Biochemist: A glutamate sits on a strand of our target, right beside a patch of valine and leucine side chains. The target is small ribosomal subunit protein bS6 from an Olavius algarvensis spirochete endosymbiont, and the binder is a nanobody, with both chains numbered sequentially.

The target sequence is MLLYEVGYFVSFSDYKVETEIGGHLMKIYELVCAFTVKEGQNASSIEGVQSILKNFQAEIQSEEDLGVRELAYEIGKETRGCYRLFNIELERNKLPKLEDALKLQKGLLRHLFVLKAKESIR

The starting nanobody is EVQLVESGGGQVETGGSLRLSCQASGSIDSFYAMAWFRQRPGKEREFVATIRFLYPGTTYGSSVKGRFTISRDNAKSTVYLQMNSLKPEDTAVYYCYALGFGGESWGQGTQVTVSS

The two are predicted to dock like this:
């Protein structure tokens, strides 16, 4: 169950506050990715993200294929993306460098981290 | 960049109903979620309701569950908050929120006032 159900959403911009408070604490994130729909590049770009996650000790809890969907705006010449959801466990302080690594992955059009948290903090 | 415009706020008596609308400047199909938050007088902003798009589902704050309903109209790029059985403690500025690949977006807010 996603944490924003209990009254807050966490994006990449909120990472700095959490890093300063408890950067070594393991957190559960959803990583939403929009991959290229181009055959041949799609599979390699997914594998590339999986490898990047492993390199940062981001444990993949689960993956879901969310199918092909329209992008909010064109990226290059692509108007659609293959959407995939990764549930991952990651140390908060690794998020900025993981973000940088993901930006370099060919075929990854967009990505979004959403912090999952328990319904109650206690 | 996504812009959000709330409407439908106003004054209503206890027990009444209002429907808030939040229109996005683009398609909402690719958003992760949209939500309503509110800020009651003297209180911090609090969660009211969310609707998920990529992984479908709706969730409500405990104080509004059973009285409020969040819904969407993709053709109009709009999310609604139907508020029934309103109470004076529902008086607040209600904010629309969206989360997508472009990050977070907030509306300017719409005032809801529930008179006793």
């Amino acid at each position: 169950m996603l944490l924003y159900e209990v009254g807050y959403f966490v994006s990449f911009s909120d990472y700095k506050v959490e890093t300063e408070i408890g950067g070594h604490l393991m957190k559960i994130y959803e990583l939403v990715c929009a991959f290229t729909v181009k055959e041949g590049q799609n599979a390699s770009s997914i594998e590339g993200v999986q490898s990047i996650l492993k390199n940062f000790q981001a444990e993949i809890q689960s993956e879901e294929d969310l199918g092909v969907r329209e992008l909010a705006y064109e990226i290059g010449k692509e108007t659609r993306g293959c959407y995939r959801l990764f549930n991952i466990e990651l140390e908060r302080n690794k998020l900025p460098k993981l973000e940088d690594a993901l930006k370099l992955q060919k075929g990854l059009l967009r990505h979004l981290f959403v912090l999952k948290a328990k319904e109650s903090i206690r | 960049e996504v812009q959000l415009v709330e409407s439908g706020g106003g004054q209503v008596e206890t027990g009444g109903s209002l429907r808030l609308s939040c229109q996005a400047s683009g398609s909402i199909d690719s958003f992760y979620a949209m939500a309503w938050f509110r800020q009651r007088p003297g209180k911090e902003r609090e969660f009211v309701a969310t609707i998920r798009f990529l992984y479908p589902g709706t969730t409500y704050g405990s104080s509004v569950k059973g009285r409020f309903t969040i819904s969407r109209d993709n053709a109009k790029s709009t999310v609604y908050l139907q508020m029934n059985s309103l109470k004076p403690e529902d008086t607040a500025v209600y904010y629309c929120y969206a989360l997508g690949f472009g990050g977070e977006s907030w509306g300017q807010g719409t005032q809801v006032t529930v008179s006793s």

How do they meet?

Structural biologist: Every structure and binding effect here is computed, not measured. That glutamate is target E30, hydrogen-bonded to binder Y32 in CDR1. Binder F101 in CDR3 lies against the same strands, while binder F37 and Y97 meet target F9 on a helix.

Biochemist: The first trial pairs Y55→K in CDR2 with L99→D in CDR3. Does that reduce affinity for the target?

Structural biologist: Yes, predicted affinity falls sharply. Binder Y55 only grazes target E64, and binder L99 rests against target L112. The mutant has no reliable placement on the target. A carboxylate beside a leucine could be costly, but this trial cannot separate the mutations. The starting design remains the running best.

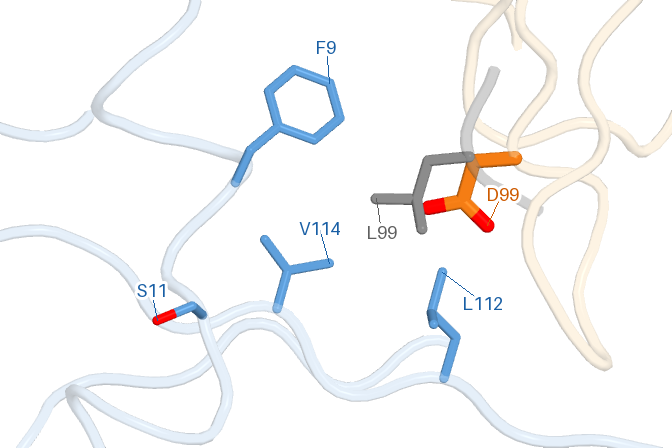
Binder L99→D with target F9, L112 and V114, showing the old side chain in gray, the new in orange and target residues in blue. In every panel, a dashed line is a polar contact in that particular model; only those that persist from model to model count as bonds in the text.

Biochemist: Do Y32→F and A35→M, both in CDR1, leave affinity intact?

Structural biologist: No, computed affinity drops steeply, and no convincing complex forms. Besides bonding to target E30, binder Y32 covers target V32, L112 and V114. Phenylalanine lacks the bonding hydroxyl, while methionine adds bulk at binder A35, which makes no consistent target contact. Either could be responsible.

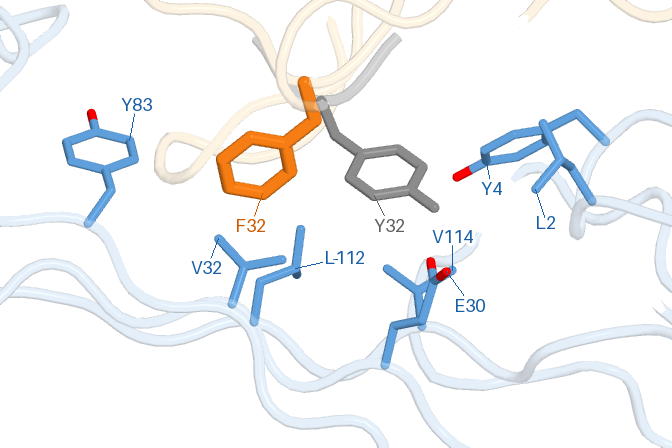
Binder Y32→F with target E30, V32, L112 and V114.

Biochemist: Assess whether A35→L alone is likely to gain or lose affinity.

Structural biologist: It is predicted to lose a great deal, with no dependable binding mode. The alanine has no regular target contact to lose, so contacts don't explain this. A larger side chain may crowd the nanobody's own fold, which would fit the methionine too.

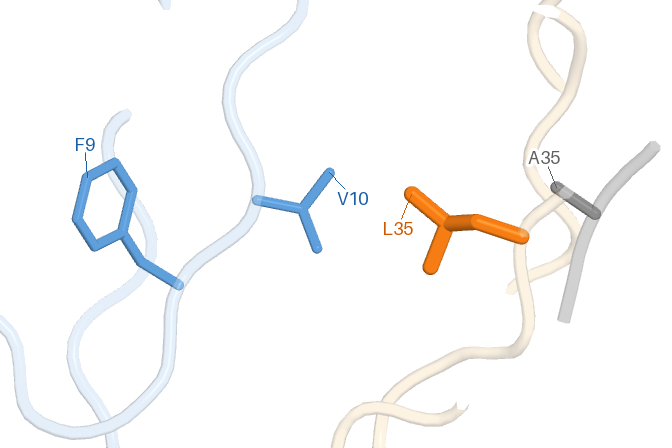
Binder A35→L with target F9 and V10.

Biochemist: Can I order Y55→K by itself without worrying about losing binding?

Structural biologist: Yes, predicted binding improves, making this the running best. Where the tyrosine only brushed target E64, the lysine forms a salt bridge with it and also lies against target L85. A flexible chain with a positive tip seems to suit that acidic and greasy pair. This also points to L99→D as the problem in the first trial.

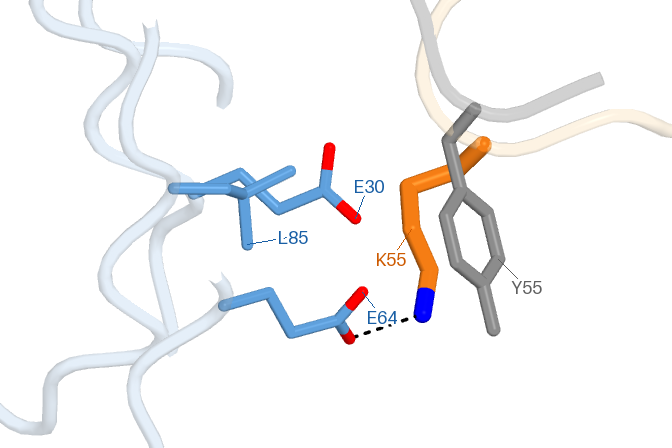
Binder Y55→K with target E30, E64 and L85.

Biochemist: With K55 kept, does Y32→T plus L54→Q in CDR2 reduce affinity?

Structural biologist: Yes, heavily, according to the prediction, and the binder finds no clear seat. Threonine is probably too short to span target E30 and the hydrophobic patch as binder Y32 does. Glutamine puts a polar amide where binder L54 nestles among target V32, L66, R69 and Y83. I can't apportion the loss.

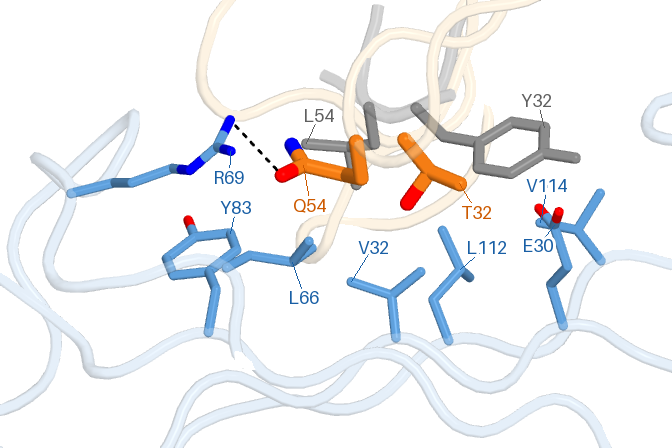
Binder Y32→T and L54→Q with target E30, V32, L66, R69 and Y83.

Biochemist: Do G100→L and E104→P in CDR3 leave affinity intact?

Structural biologist: Yes, modelled affinity is about the same. Binder G100 skims target L112, and the leucine only skims that residue and target A72. Neither side chain at binder position 104 holds a contact. Binder F31 picks up target A72, and the binder F101 backbone bonds to target Y73, without net benefit. Neither mutation is kept.

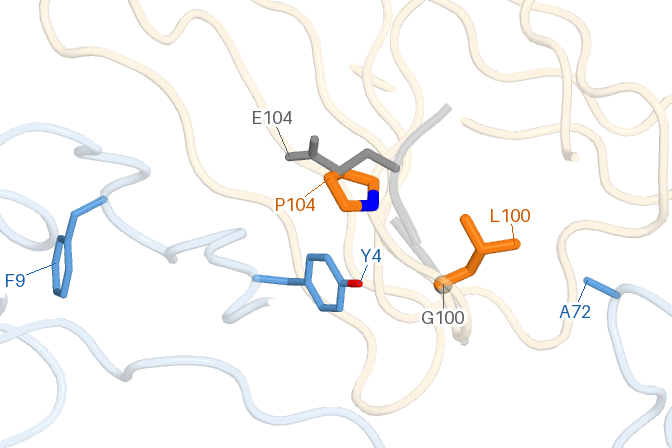
Binder G100→L and E104→P with target Y4, F9 and A72.

Biochemist: Is R52→M in CDR2 likely to gain or lose affinity?

Structural biologist: Likely neither; predicted affinity holds. The binder settles a little differently, but neither arginine nor methionine consistently reaches the target, so the charge appears dispensable. The running best keeps R52.

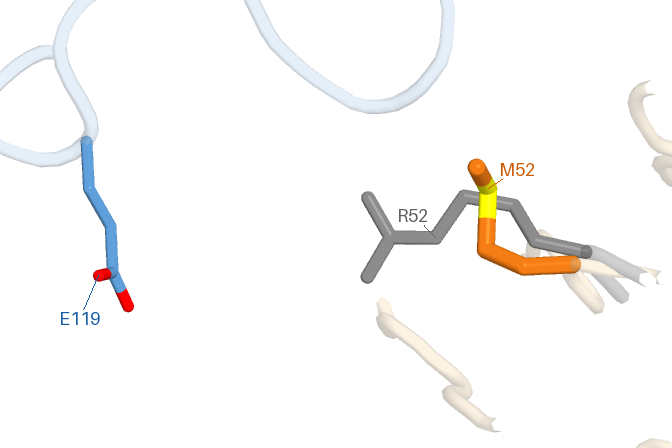
Binder R52→M with target E119.

Biochemist: Can I order Y32→A without worrying about binding?

Structural biologist: No, binding is expected to fall a long way, and no credible complex emerges. A methyl group can neither bond to target E30 nor cover target V32, L112 and V114. As a single mutation, this shows that the prediction depends on the binder's tyrosine.

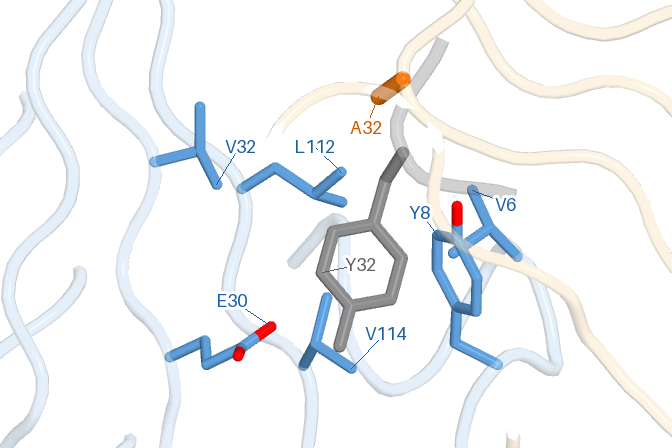
Binder Y32→A with target E30, V32, L112 and V114.

Biochemist: Does S30→V in CDR1, together with F101→S in CDR3, reduce affinity?

Structural biologist: Yes, computed affinity plunges, and the binder's position becomes uncertain. Binder S30 touches target Y83, while binder F101 occupies a site formed by target V32, A34, Y83, R110, H111 and L112. A small polar serine would leave that site largely empty, though the valine may contribute too.

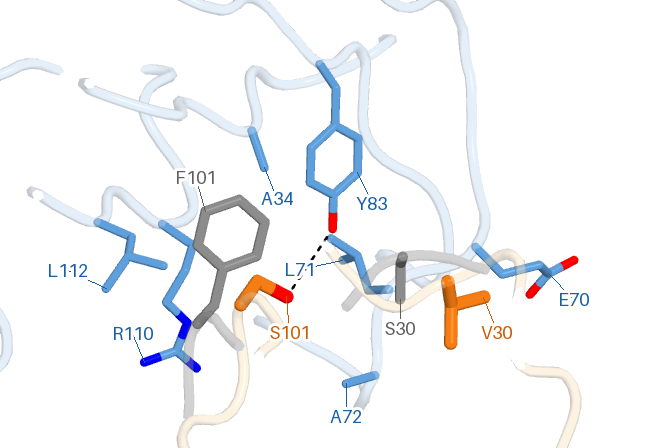
Binder S30→V and F101→S with target E70, Y83, A34, R110 and L112.

Biochemist: Does F101→L leave affinity intact?

Structural biologist: Predicted affinity actually increases, and this becomes the running best. Leucine keeps the phenylalanine's partners and also contacts target C33. The binder readjusts, bringing its D29 against target R69 and into a hydrogen bond with the target E70 backbone. I infer that the site wants hydrophobic bulk, and that a branched chain fits better than a flat ring.

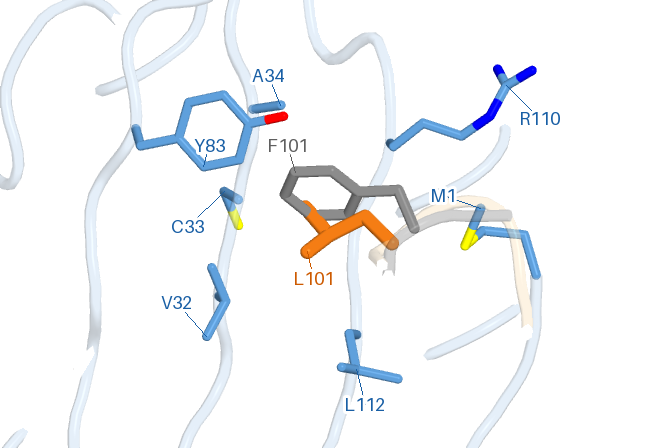
Binder F101→L with target V32, C33, A34, Y83, R110 and L112.

Biochemist: On that background, assess Y32→Q with Y97→I in CDR3. Gain or loss?

Structural biologist: A large predicted loss, with no trustworthy arrangement of the two proteins. Glutamine could in principle bond to target E30, but it has no ring to lay over the hydrophobic patch. Isoleucine also replaces the binder ring that touches target F9, so the cause is unresolved.

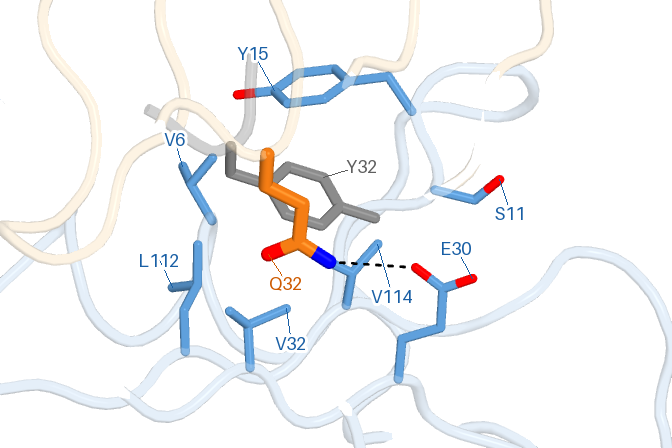
Binder Y32→Q with target E30, V32, L112 and V114.

Biochemist: Can I order S30→G with L99→K and not worry about losing binding?

Structural biologist: Yes, modelled binding holds steady, though neither is carried forward. Binder S30 bonds to target Y83 and the target E70 backbone, and glycine reaches both through its own backbone. Lysine at binder position 99 retains target L112 and trades target Y4 for F9. Its long hydrocarbon stem may substitute for leucine as aspartate cannot. The binder also moves, bringing its F31 and S105 to target Y73.

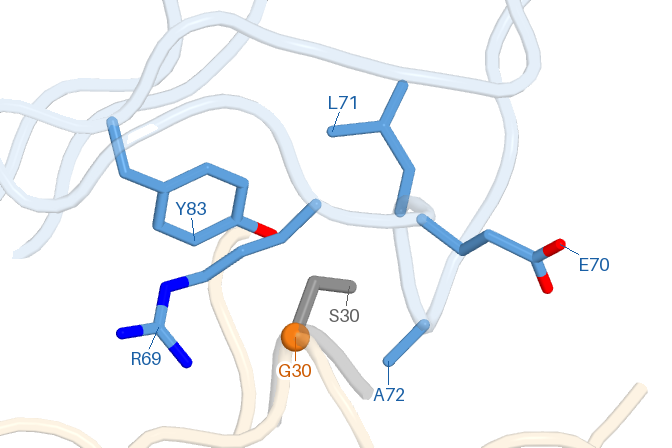
Binder S30→G with target R69, E70 and Y83.

Biochemist: Does Y97→M reduce affinity?

Structural biologist: No, predicted affinity seems steady. Methionine leans on target F9 as the tyrosine does, and binder L99 now touches F9 too. An aromatic ring appears optional here, but with no gain, the running best retains Y97.

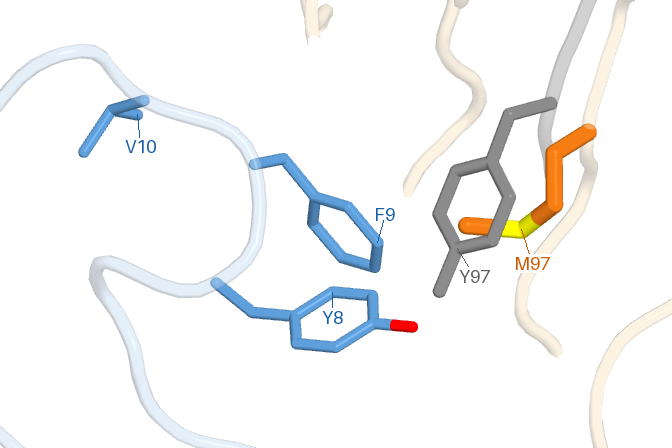
Binder Y97→M with target Y8, F9 and V10.

Biochemist: Does Y32→F on its own leave affinity intact?

Structural biologist: No, computed affinity drops sharply. The phenylalanine still covers target V32, L112 and V114, but the hydrogen bond to target E30 is gone. Only the hydroxyl differs, so that bond probably matters greatly, perhaps by giving a partner to a carboxylate at the edge of a greasy interface.

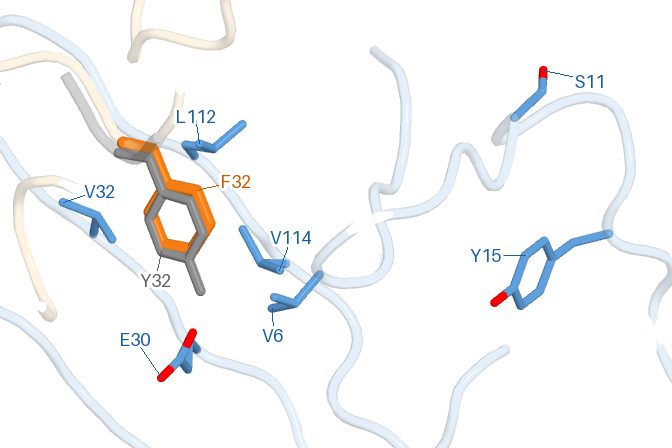
Binder Y32→F with target E30, V32, L112 and V114.

Biochemist: Is Y32→H likely to gain or lose affinity?

Structural biologist: Likely to lose, by a wide predicted margin. Histidine does bond to target E30 and touches target Y8, L112 and V114, but it misses target V32. The binder repositions, and its D29 loses the bond to the target E70 backbone. A bond to E30 is apparently not enough; tyrosine's reach and broader ring seem necessary as well.

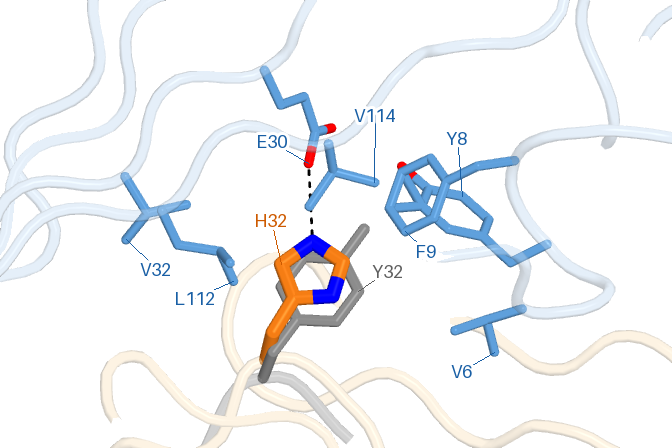
Binder Y32→H with target Y8, E30, V32, L112 and V114.

Biochemist: Can I order D29→V in CDR1 with R52→M without worrying about binding?

Structural biologist: Yes, binding is predicted to improve, and both enter the running best. Binder V29 keeps the backbone bond to target R69 but gives up the aspartate's other contacts with target R69 and E70. Binder position 52 still has no persistent partner, so contacts don't explain the gain. Removing a negative charge near target E70 might help. R52→M alone was neutral, but on an earlier background, so I can't firmly credit the valine.

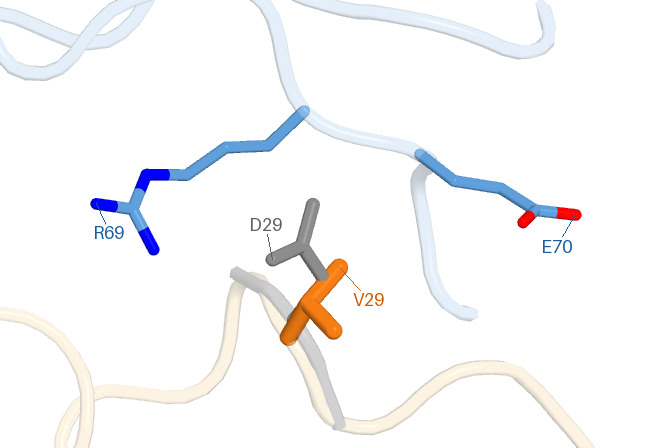
Binder D29→V with target R69 and E70.

Biochemist: Does V29→I with T50→G in CDR2 reduce affinity?

Structural biologist: Yes, modelled affinity decreases, so both are dropped. Isoleucine preserves the backbone bond to target R69. Glycine loses the light contact of binder T50 with target V6 and F9, and the binder sits differently. That lost contact or a looser CDR2 could be the cost, but so could the larger isoleucine.

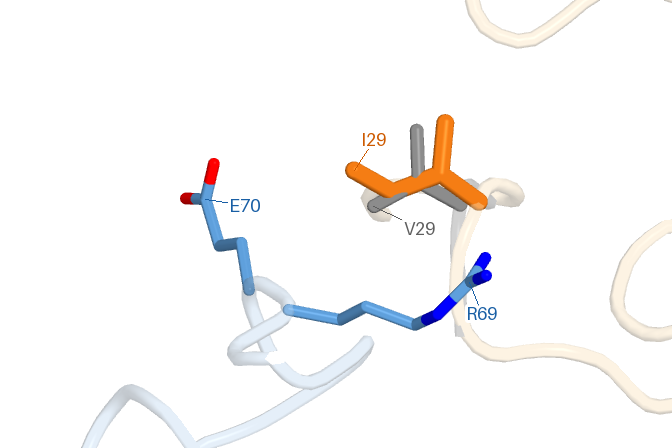
Binder V29→I with target R69 and E70.

Biochemist: Do F53→I in CDR2 and G100→D in CDR3 leave affinity intact?

Structural biologist: Predicted affinity actually rises, and the pair joins the running best. Either residue at binder position 53 only brushes target R69. Aspartate at binder position 100 exchanges the glycine's faint contact with target L112 for a hydrogen bond to target Y73, in a loop. That bond is a plausible source of the gain, although neither mutation is tested alone.

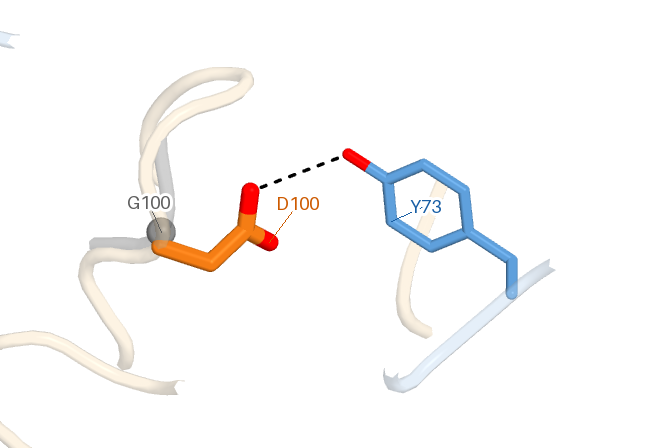
Binder G100→D with target Y73.

Biochemist: Assess whether G26→I in CDR1 with T50→I is likely to gain or lose affinity.

Structural biologist: It is predicted to lose affinity, so neither stays. Binder I26 presses against target A72 and Y73, where glycine only grazed A72. But binder T50 rests on target F9, and its replacement merely skims target Y8. As the binder moves, its S27 and V29 leave target E70, and its L99 leaves target Y4. The new contacts seem not to repay those losses, whichever mutation causes them.

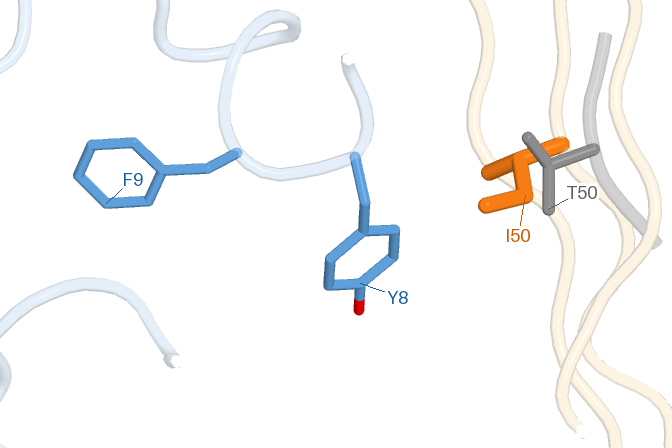
Binder T50→I with target Y8 and F9.

Biochemist: Which design is best overall?

Structural biologist: The one carrying D29→V, R52→M, F53→I, Y55→K, G100→D and F101→L. Its predicted binding is far better than that of the starting design, and its interface is modelled with confidence.

Its sequence is EVQLVESGGGQVETGGSLRLSCQASGSIVSFYAMAWFRQRPGKEREFVATIMILKPGTTYGSSVKGRFTISRDNAKSTVYLQMNSLKPEDTAVYYCYALDLGGESWGQGTQVTVSS

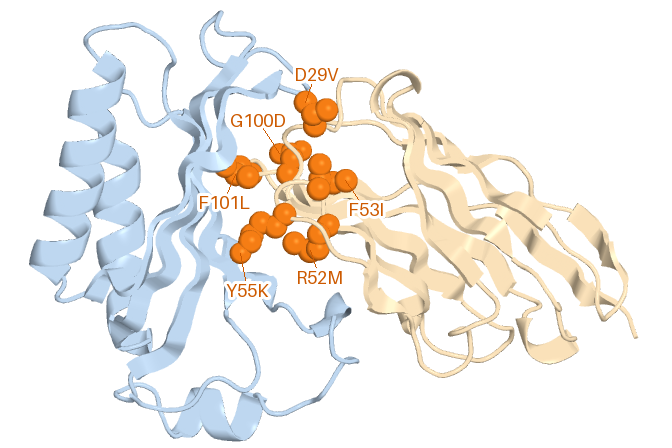
The whole final complex, with the target pale blue, the binder pale orange and side chains that differ from the start as orange spheres.

Biochemist: So what does this target want from a binder?

Structural biologist: Above all, the predictions favor tyrosine at binder position 32, bonding to target E30 while covering target V32, L112 and V114. They favor leucine at binder position 101, in the site around target A34, Y83 and L112, and lysine at binder position 55, paired with target E64.

Around that core, the best model has binder L54 against target V32, L66, R69 and Y83, and binder L99 against target Y4 and L112. Binder V29 and S30 hydrogen-bond to target R69 and E70, and binder D100 to target Y73. Binder T50 and M52 meet target F9, while binder F37, F47 and Y97 gather around target Y8. The support for V29, M52, I53 and D100 comes only from paired mutations.

The predictions argue against replacing binder Y32, even with phenylalanine or histidine, and against enlarging binder A35. More tentatively, they disfavor aspartate at binder position 99, small polar residues at 101 and polar ones at 54, and exchanging binder T50 for glycine or isoleucine.